The target is an SRPBCC family protein from Actinomycetes.

Target sequence: MAVAYASAVIGAEPDEVWELARDFGGLPGWHPAIATSEIEGGGAPSVGAVRRLTTPDGGVIRERLVALDDAQRSYTYDIIESPFAVRSYRATIHLLPITATGGTFAEWYAHFDADAADEPDLRRNFERGVFATGLAALGTRLAG

Starting nanobody, numbered sequentially along the chain: EVQLVESGGGLVQAGGSLRLSCVASGIDELSFYMAWYRQPPGNERDWVATIWLPITRYADSVKGRFTVSRDNAKNTLYLQMNSLEPEDTATYYCWDVERQIWGQGTLVTVSS

Structure prediction before any mutation:
């Protein structure tokens, strides 16, 4: 079981950041790696909902919402289907207030199971290609 | 400033091969999510190949003929194009998906 982790400081209040982040179907609105998102079956996303994501090149990622905690400003999701060579993947995005500035400390991390030969590249992809990229884009959008 | 510069285009006969390069400057490491697109004359830009380490994907029209690869020490993305056809004639662009930047393009012309 491998771990991927990234964090960033976002210069916006936690509730403002959470309003964007908590929208399970809204990932394309801020994450540059995601072109479209659809909640399968429609309706408001609740635990058990699946988001069907496409990437700019037409790749497909399907992810299930496992937990959403508005009080802690966190949500957890699984990958059901993706081009990544993982046997399992569970990730959490979590926001913490920085009381000294009024800003937000955001973290995004995953536990995943993959072949040992693939782990270093997958970890760097998740950390840089997905988590850091997304958190930076959130910060840029909300700073503005 | 981060810039992407493609090179290696030119005129080649059908059946020939070319290797395109995309050199990134202003960064320590290539993004993990990079792609090649092409724009045939008078047409829209079409996806060709993607590298999202460790994953590679290819458009159906180029599978088995084109290979995307990277050399991290040189901050360079490559597209090896074999068995070229006149329909492959286009300006080829590299795309850094994470940074949302395009290269300037390099022209490939495949003659019959």
């Amino acid at each position: 079981m491998a771990v991927a982790y990234a964090s960033a400081v976002i210069g916006a209040e936690p509730d403002e950041v959470w309003e964007l982040a908590r929208d399970f179907g809204g990932l394309p609105g801020w994450h540059p790696a995601i072109a479209t998102s659809e909640i399968e079956g429609g309706g408001a996303p609740s635990v058990g909902a699946v988001r069907r994501l496409t990437t700019p090149d037409g790749g497909v990622i399907r992810e299930r919402l496992v937990a959403l905690d508005d009080a802690q400003r966190s949500y957890t999701y699984d990958i059901i289907e993706s081009p990544f060579a993982v046997r399992s993947y569970r990730a959490t995005i979590h926001l913490l207030p920085i009381t000294a500035t009024g800003g937000t400390f955001a973290e995004w991390y995953a536990h995943f199971d993959a072949d040992a030969a693939d782990e270093p590249d997958l970890r760097r992809n998740f950390e840089r290609g997905v988590f850091a990229t997304g958190l930076a884009a959130l910060g840029t959008r909300l700073a503005g | 400033e981060v810039q992407l510069v493609e090179s290696g285009g030119g005129l080649v006969q059908a059946g020939g091969s070319l290797r395109l390069s995309c050199v990134a400057s202003g960064i320590d490491e290539l993004s993990f999510y990079m792609a090649w697109y092409r724009q045939p004359p008078g047409n829209e830009r079409d996806w060709v190949a993607t590298i999202w380490l460790p994953i590679t994907r290819y458009a159906d029209s180029v599978k088995g003929r084109f290979t995307v690869s990277r050399d991290n020490a040189k901050n360079t993305l490559y597209l090896q194009m074999n068995s070229l056809e006149p329909e492959d004639t286009a300006t080829y662009y590299c795309w850094d998906v994470e940074r949302q930047i395009w290269g300037q393009g390099t022209l490939v012309t495949v003659s019959s």

All structures and binding effects described here are computed predictions, and none has been measured.

## Candidate 1: F32Y

Q: What does F32Y, in the binder's CDR1, do to the starting design?

A: It is predicted to be harmless, with no clear benefit. The phenylalanine rests against target R124 and N125. Tyrosine keeps both contacts, reaches target D121 and adds a hydrogen bond to R124. An exposed hydrogen bond may gain little over one made with water. The starting design remains the best so far.

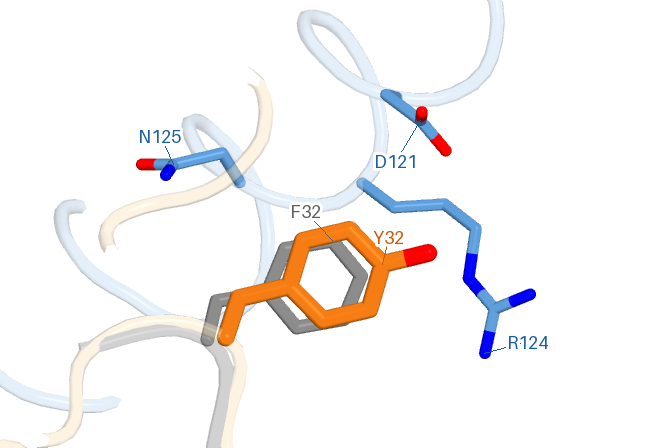
F32Y beside target D121, R124 and N125, with the old side chain in gray, the new one in orange and target residues in blue. The close-ups each come from a single predicted structure, whose polar contacts are dashed; the discussion ignores those that don't recur across predictions.

## Candidate 2: T50H

Q: How does the CDR2 replacement T50H fare?

A: It is predicted to destabilize the complex severely. Binder T50 sits against target D57 and hydrogen-bonds to it, whereas the histidine variant has no reliable binding arrangement. A ring probably cannot fit where the small hydroxyl group does, and T50 stays.

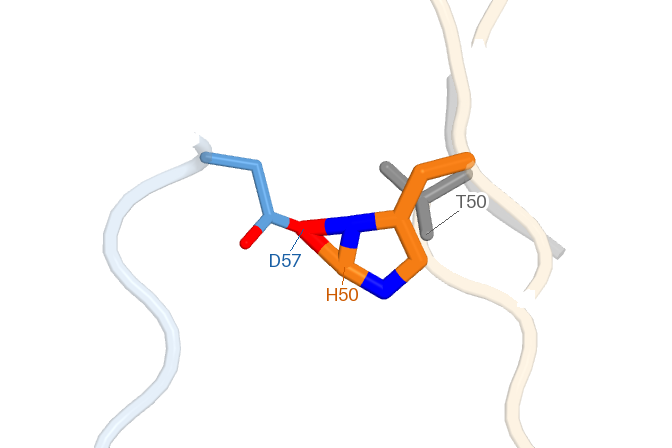
T50H shown with target D57.

## Candidate 3: Y33V

Q: What follows from Y33V in CDR1?

A: Affinity is expected to fall sharply. Binder Y33 covers target A33 and P56 and hydrogen-bonds to target D57. With valine, the nanobody cannot be placed with confidence. The short, branched side chain likely leaves much of that surface uncovered, and it is not adopted.

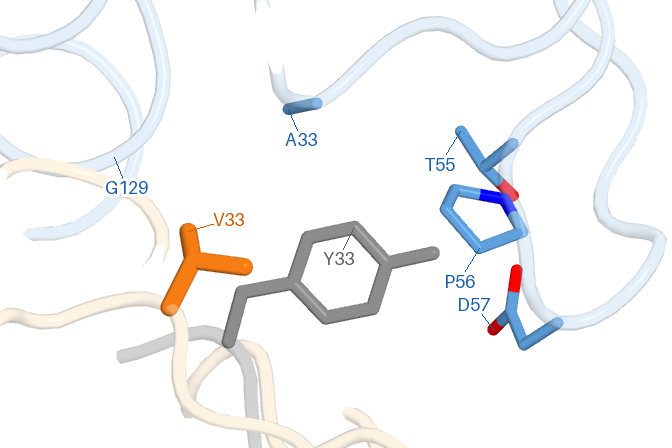
Y33V shown with target A33, T55, P56, D57 and G129.

## Candidate 4: P54W

Q: What is the effect of P54W in CDR2?

A: This replacement is predicted to be very harmful. Binder P54 lies against target L122, and no dependable complex emerges with tryptophan. Proline is compact and restricts the backbone, so the change could both crowd the target and loosen the loop. P54 is retained.

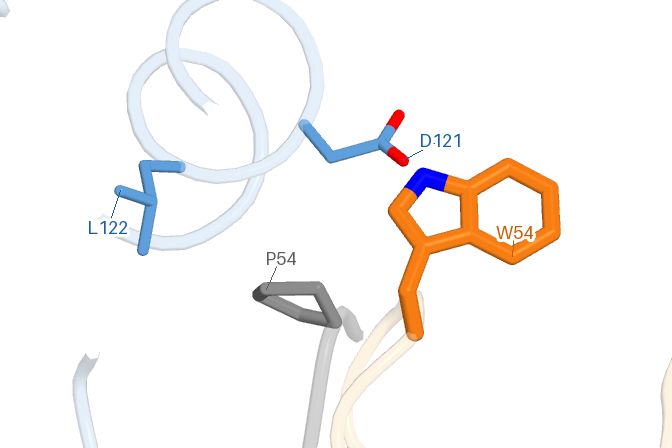
P54W laid onto the earlier design's pose, with target D121 and L122.

## Candidate 5: T50K

Q: How does T50K compare with the best design so far?

A: It is expected to reduce affinity greatly. Lysine could in principle turn the threonine's hydrogen bond with target D57 into a salt bridge, but the variant has no convincing bound position. Together with histidine, this suggests that a close fit matters more here than complementary charge. The starting design stands.

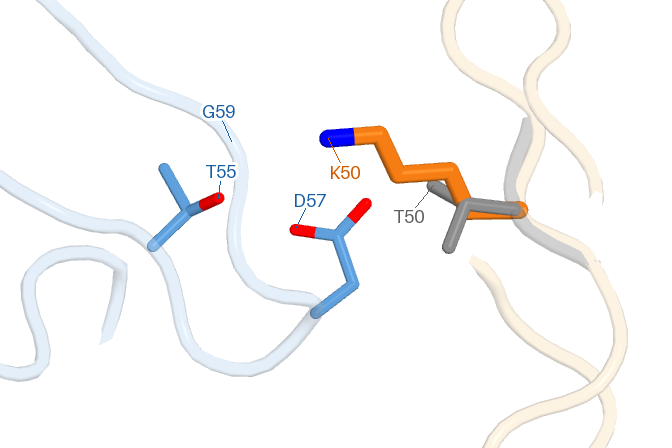
T50K laid onto the earlier design's pose, with target T55, D57 and G59.

## Candidate 6: Y33F

Q: What happens with Y33F?

A: It is predicted to stabilize the complex. Removing the hydroxyl gives up the hydrogen bond to target D57, but the ring stays on target A33 and P56 and now also packs against T55 and D57.

Elsewhere, binder Y37 gains a hydrogen bond to the backbone of target P56, binder V97 meets that same proline, and binder F32 reaches target R128. The ring appears to be the useful part, and without its hydroxyl it may let the surfaces settle closer. Y33F is carried forward in the best design so far.

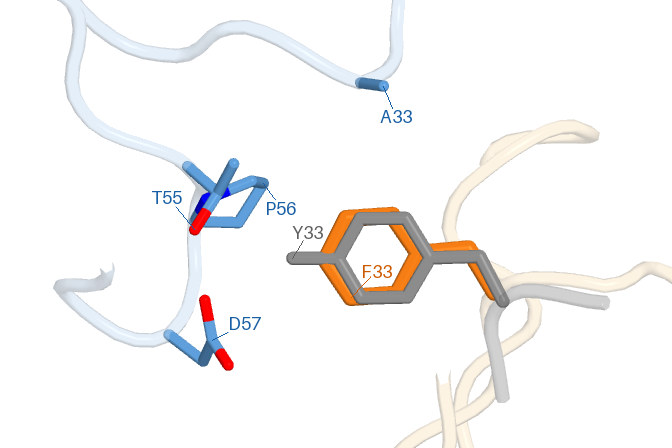
Y33F shown with target A33, T55, P56 and D57.

## Candidate 7: R57Q

Q: On the Y33F design, what does the CDR2 replacement R57Q do?

A: A large destabilization is predicted. Binder R57 forms a salt bridge with target D57 and a hydrogen bond to its backbone. Glutamine is shorter and uncharged, and leaves the binding arrangement uncertain. The lost charge pairing is a likely cause, and arginine stays.

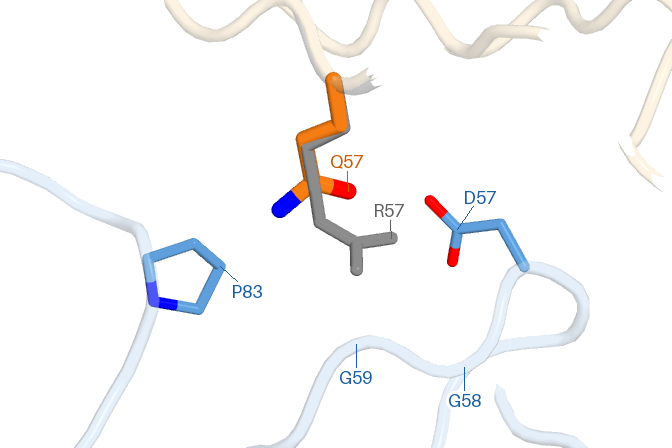
R57Q laid onto the earlier design's pose, with target D57, G58, G59 and P83.

## Candidate 8: L53F

Q: What comes of adding L53F in CDR2?

A: It is expected to enhance affinity. Binder L53 makes a backbone hydrogen bond to target N125, while phenylalanine only grazes target R124 and N125. Binder W52 also loses its hydrogen bond and packing with N125, and binder F33 loses contact with target D57. These losses do not explain the improvement. The best design so far becomes Y33F+L53F.

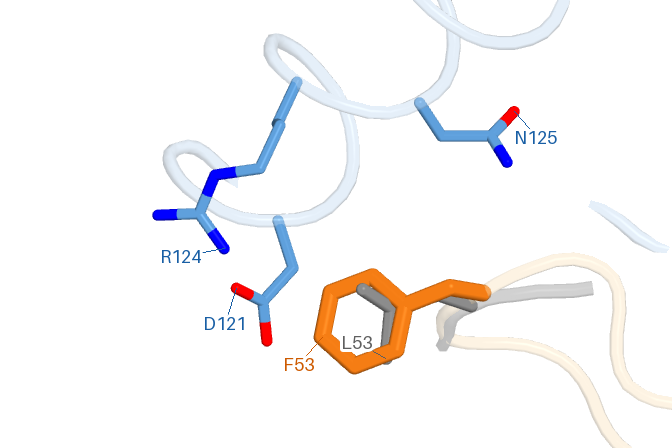
L53F shown with target D121, R124 and N125.

## Candidate 9: F33L

Q: How does Y33F+L53F respond to F33L?

A: The replacement is predicted to be strongly harmful. Binder F33 spans target A33 and P56, but leucine holds only A33, and binder Y37 loses its hydrogen bond to the P56 backbone. As with valine, being nonpolar seems insufficient: a broad, flat ring is better shaped to lie against proline. F33 remains.

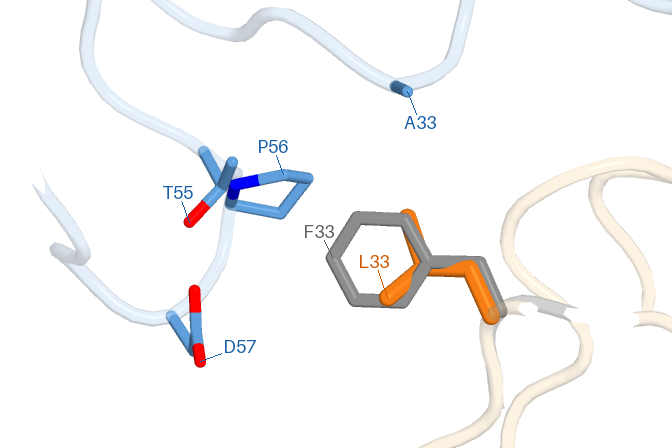
F33L shown with target A33, T55, P56 and D57.

## Candidate 10: R57N

Q: What is the result of R57N?

A: It is expected to reduce affinity substantially. Asparagine touches and hydrogen-bonds to target D57, but the salt bridge is gone. So are the hydrogen bonds from binder T50 to D57 and from binder Y37 to target P56. New packing of binder W52 on target N125 and binder V97 on target P32 does not compensate. Both amides tried here point to a need for arginine's charge or reach, so R57 is kept.

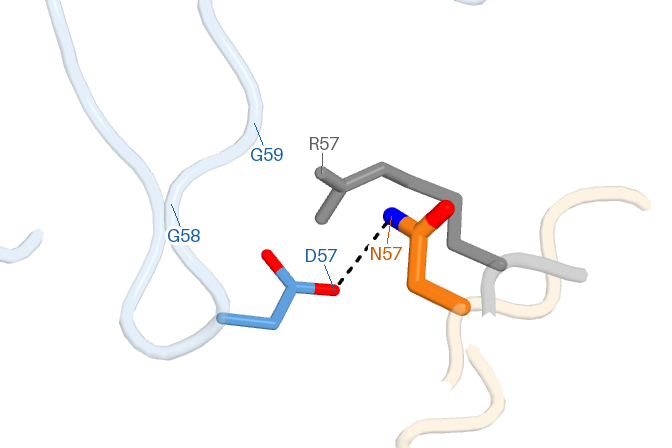
R57N shown with target D57, G58 and G59.

## Candidate 11: S31Q

Q: Does S31Q, in CDR1, change the prediction?

A: Yes, it is predicted to destabilize the complex. Neither serine nor glutamine makes a lasting contact with the target. Binder F33 gains packing on target D57 and binder W95 on target P56, so the contacts leave the decline unexplained. An effect on loop shape is possible. Serine stays.

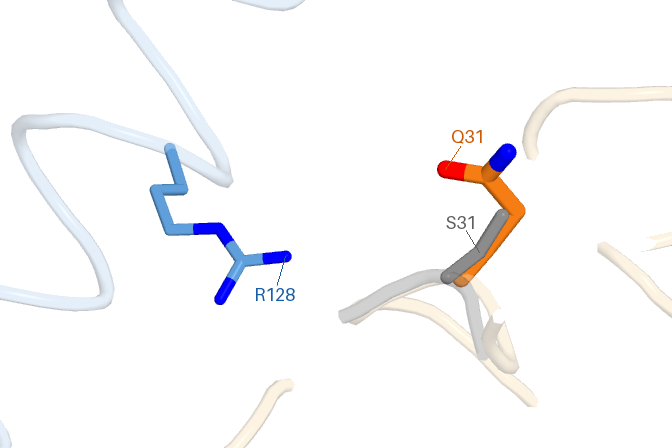
S31Q shown with target R128.

## Candidate 12: W52Q

Q: What does W52Q do in CDR2?

A: A steep drop in affinity is expected. Binder W52 lies against target A33, T55, F84 and V130, a largely nonpolar patch assembled from separate stretches of the chain. The glutamine variant yields no trustworthy pose, probably because a smaller, polar side chain cannot cover that patch. W52 is retained.

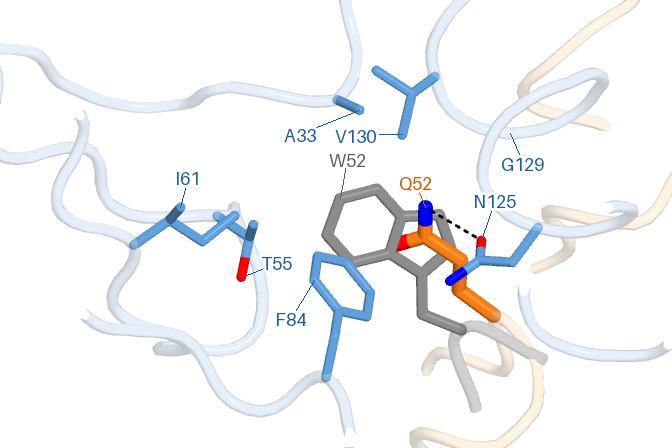
W52Q shown with target A33, T55, I61, F84, N125, G129 and V130.

## Candidate 13: I55P

Q: How does the CDR2 replacement I55P turn out?

A: It is predicted to destabilize the complex markedly. Binder I55 presses against target F84, whereas proline merely brushes target P83. Binder F53 picks up contacts with target F84, N125 and F126, but these do not make up the difference. Losing isoleucine's nonpolar contact probably matters, and a second consecutive proline may reshape the loop. I55 stays.

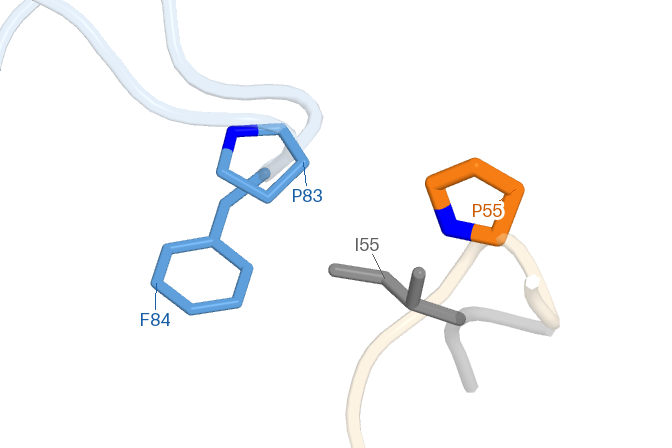
I55P shown with target P83 and F84.

## Candidate 14: P54Y

Q: What happens when P54Y is introduced?

A: The prediction is that it is highly harmful. In the best design so far, binder P54 rests on target D121. With tyrosine, as with tryptophan earlier, there is no well-defined complex. Both results fit a need for proline's small size or rigidity, though they cannot separate the two. Proline is kept.

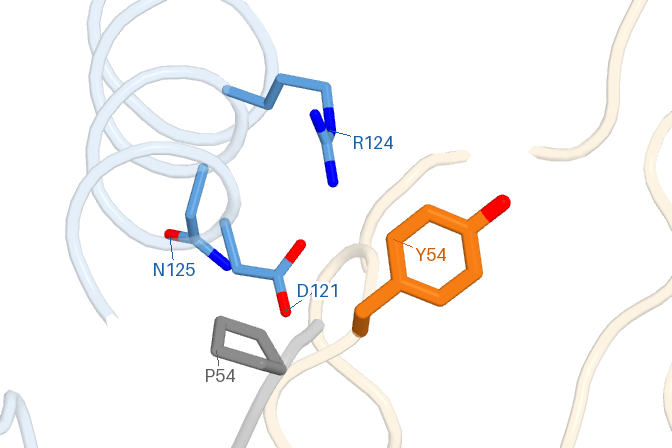
P54Y shown with target D121, R124 and N125.

## Candidate 15: E98Y

Q: What effect does E98Y have in CDR3?

A: It is expected to leave affinity about the same. Binder E98 forms a salt bridge with target R128, and both touches and hydrogen-bonds to target T133. Tyrosine instead packs against target P32, A33, G129 and T133 and hydrogen-bonds to the G129 backbone, while binder Y37 loses its bond to target P56. Broader packing seems to offset the lost polar interactions. With no clear gain, E98 remains.

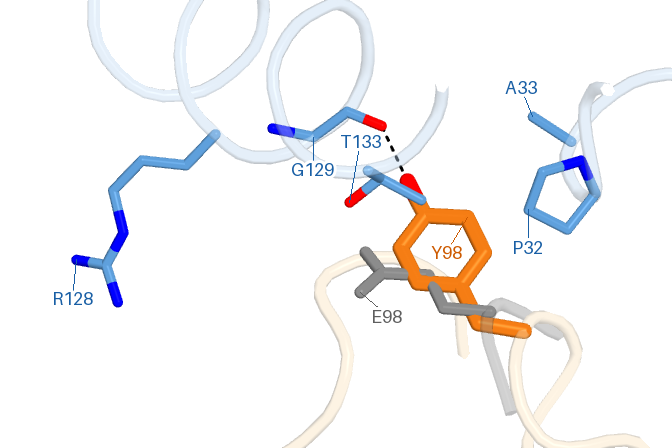
E98Y shown with target P32, A33, R128, G129 and T133.

## Candidate 16: I55K

Q: How does I55K fare?

A: It is expected to reduce affinity considerably. Lysine gives up the packing on target F84 and only skims target P83 and A85. A new contact between binder Q100 and target P32 does not compensate. Like proline, lysine fails to hold F84, which suggests that this aromatic residue needs a nonpolar partner with enough reach. I55 is retained.

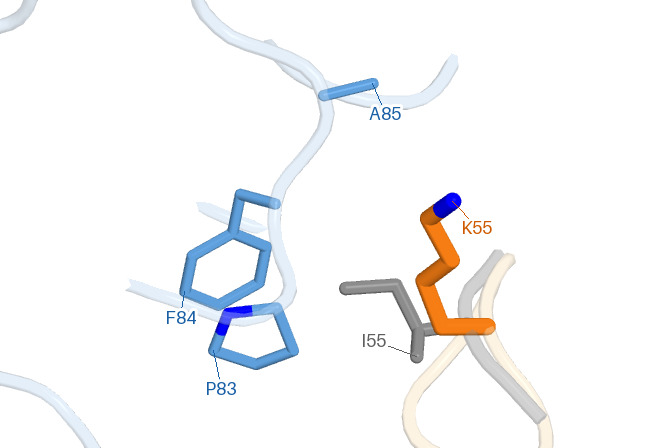
I55K shown with target P83, F84 and A85.

## The resulting design

The best design overall is Y33F+L53F. It is predicted to form a much more stable complex than the starting nanobody, with moderate confidence in the modelled interface.

Final sequence: EVQLVESGGGLVQAGGSLRLSCVASGIDELSFFMAWYRQPPGNERDWVATIWFPITRYADSVKGRFTVSRDNAKNTLYLQMNSLEPEDTATYYCWDVERQIWGQGTLVTVSS

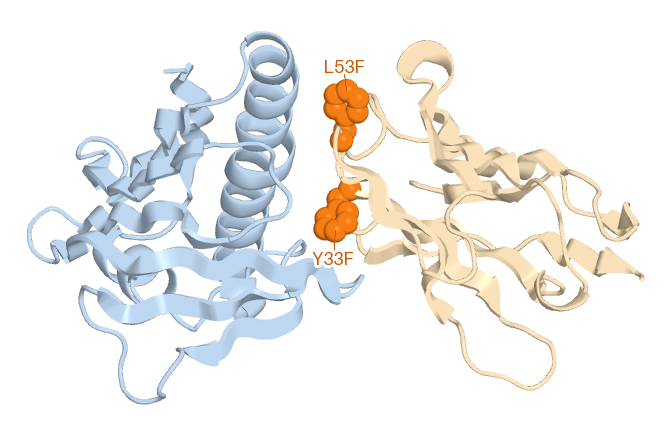
The whole final complex, with the target in pale blue, the binder in pale orange and the side chains that differ from the start as orange spheres.

## What this target wants from a binder

Around target P56 and D57, the predictions favor an aromatic ring at binder position 33, preferably phenylalanine, a small threonine at 50 and a positively charged arginine at 57. The binder's framework residues Y37 and W47 also meet this loop, though neither is varied.

For the nonpolar surface around target F84, they favor the large ring of binder W52 and the branched side chain of I55, with a compact proline at 54. Phenylalanine is preferred to leucine at binder 53, and serine to glutamine at 31, for reasons the contacts do not reveal.

Along the target helix spanning R124 to T133, there is more freedom. Binder 32 accepts phenylalanine or tyrosine, and binder 98 accepts glutamate or tyrosine. Binder E29 pairs with target R128, but its importance is untested.

The predictions argue against valine or leucine at binder 33, histidine or lysine at 50, glutamine at 52, bulky aromatics at 54, proline or lysine at 55, and neutral amides at 57. An added hydrogen bond or contact is not, by itself, a reason to expect tighter binding.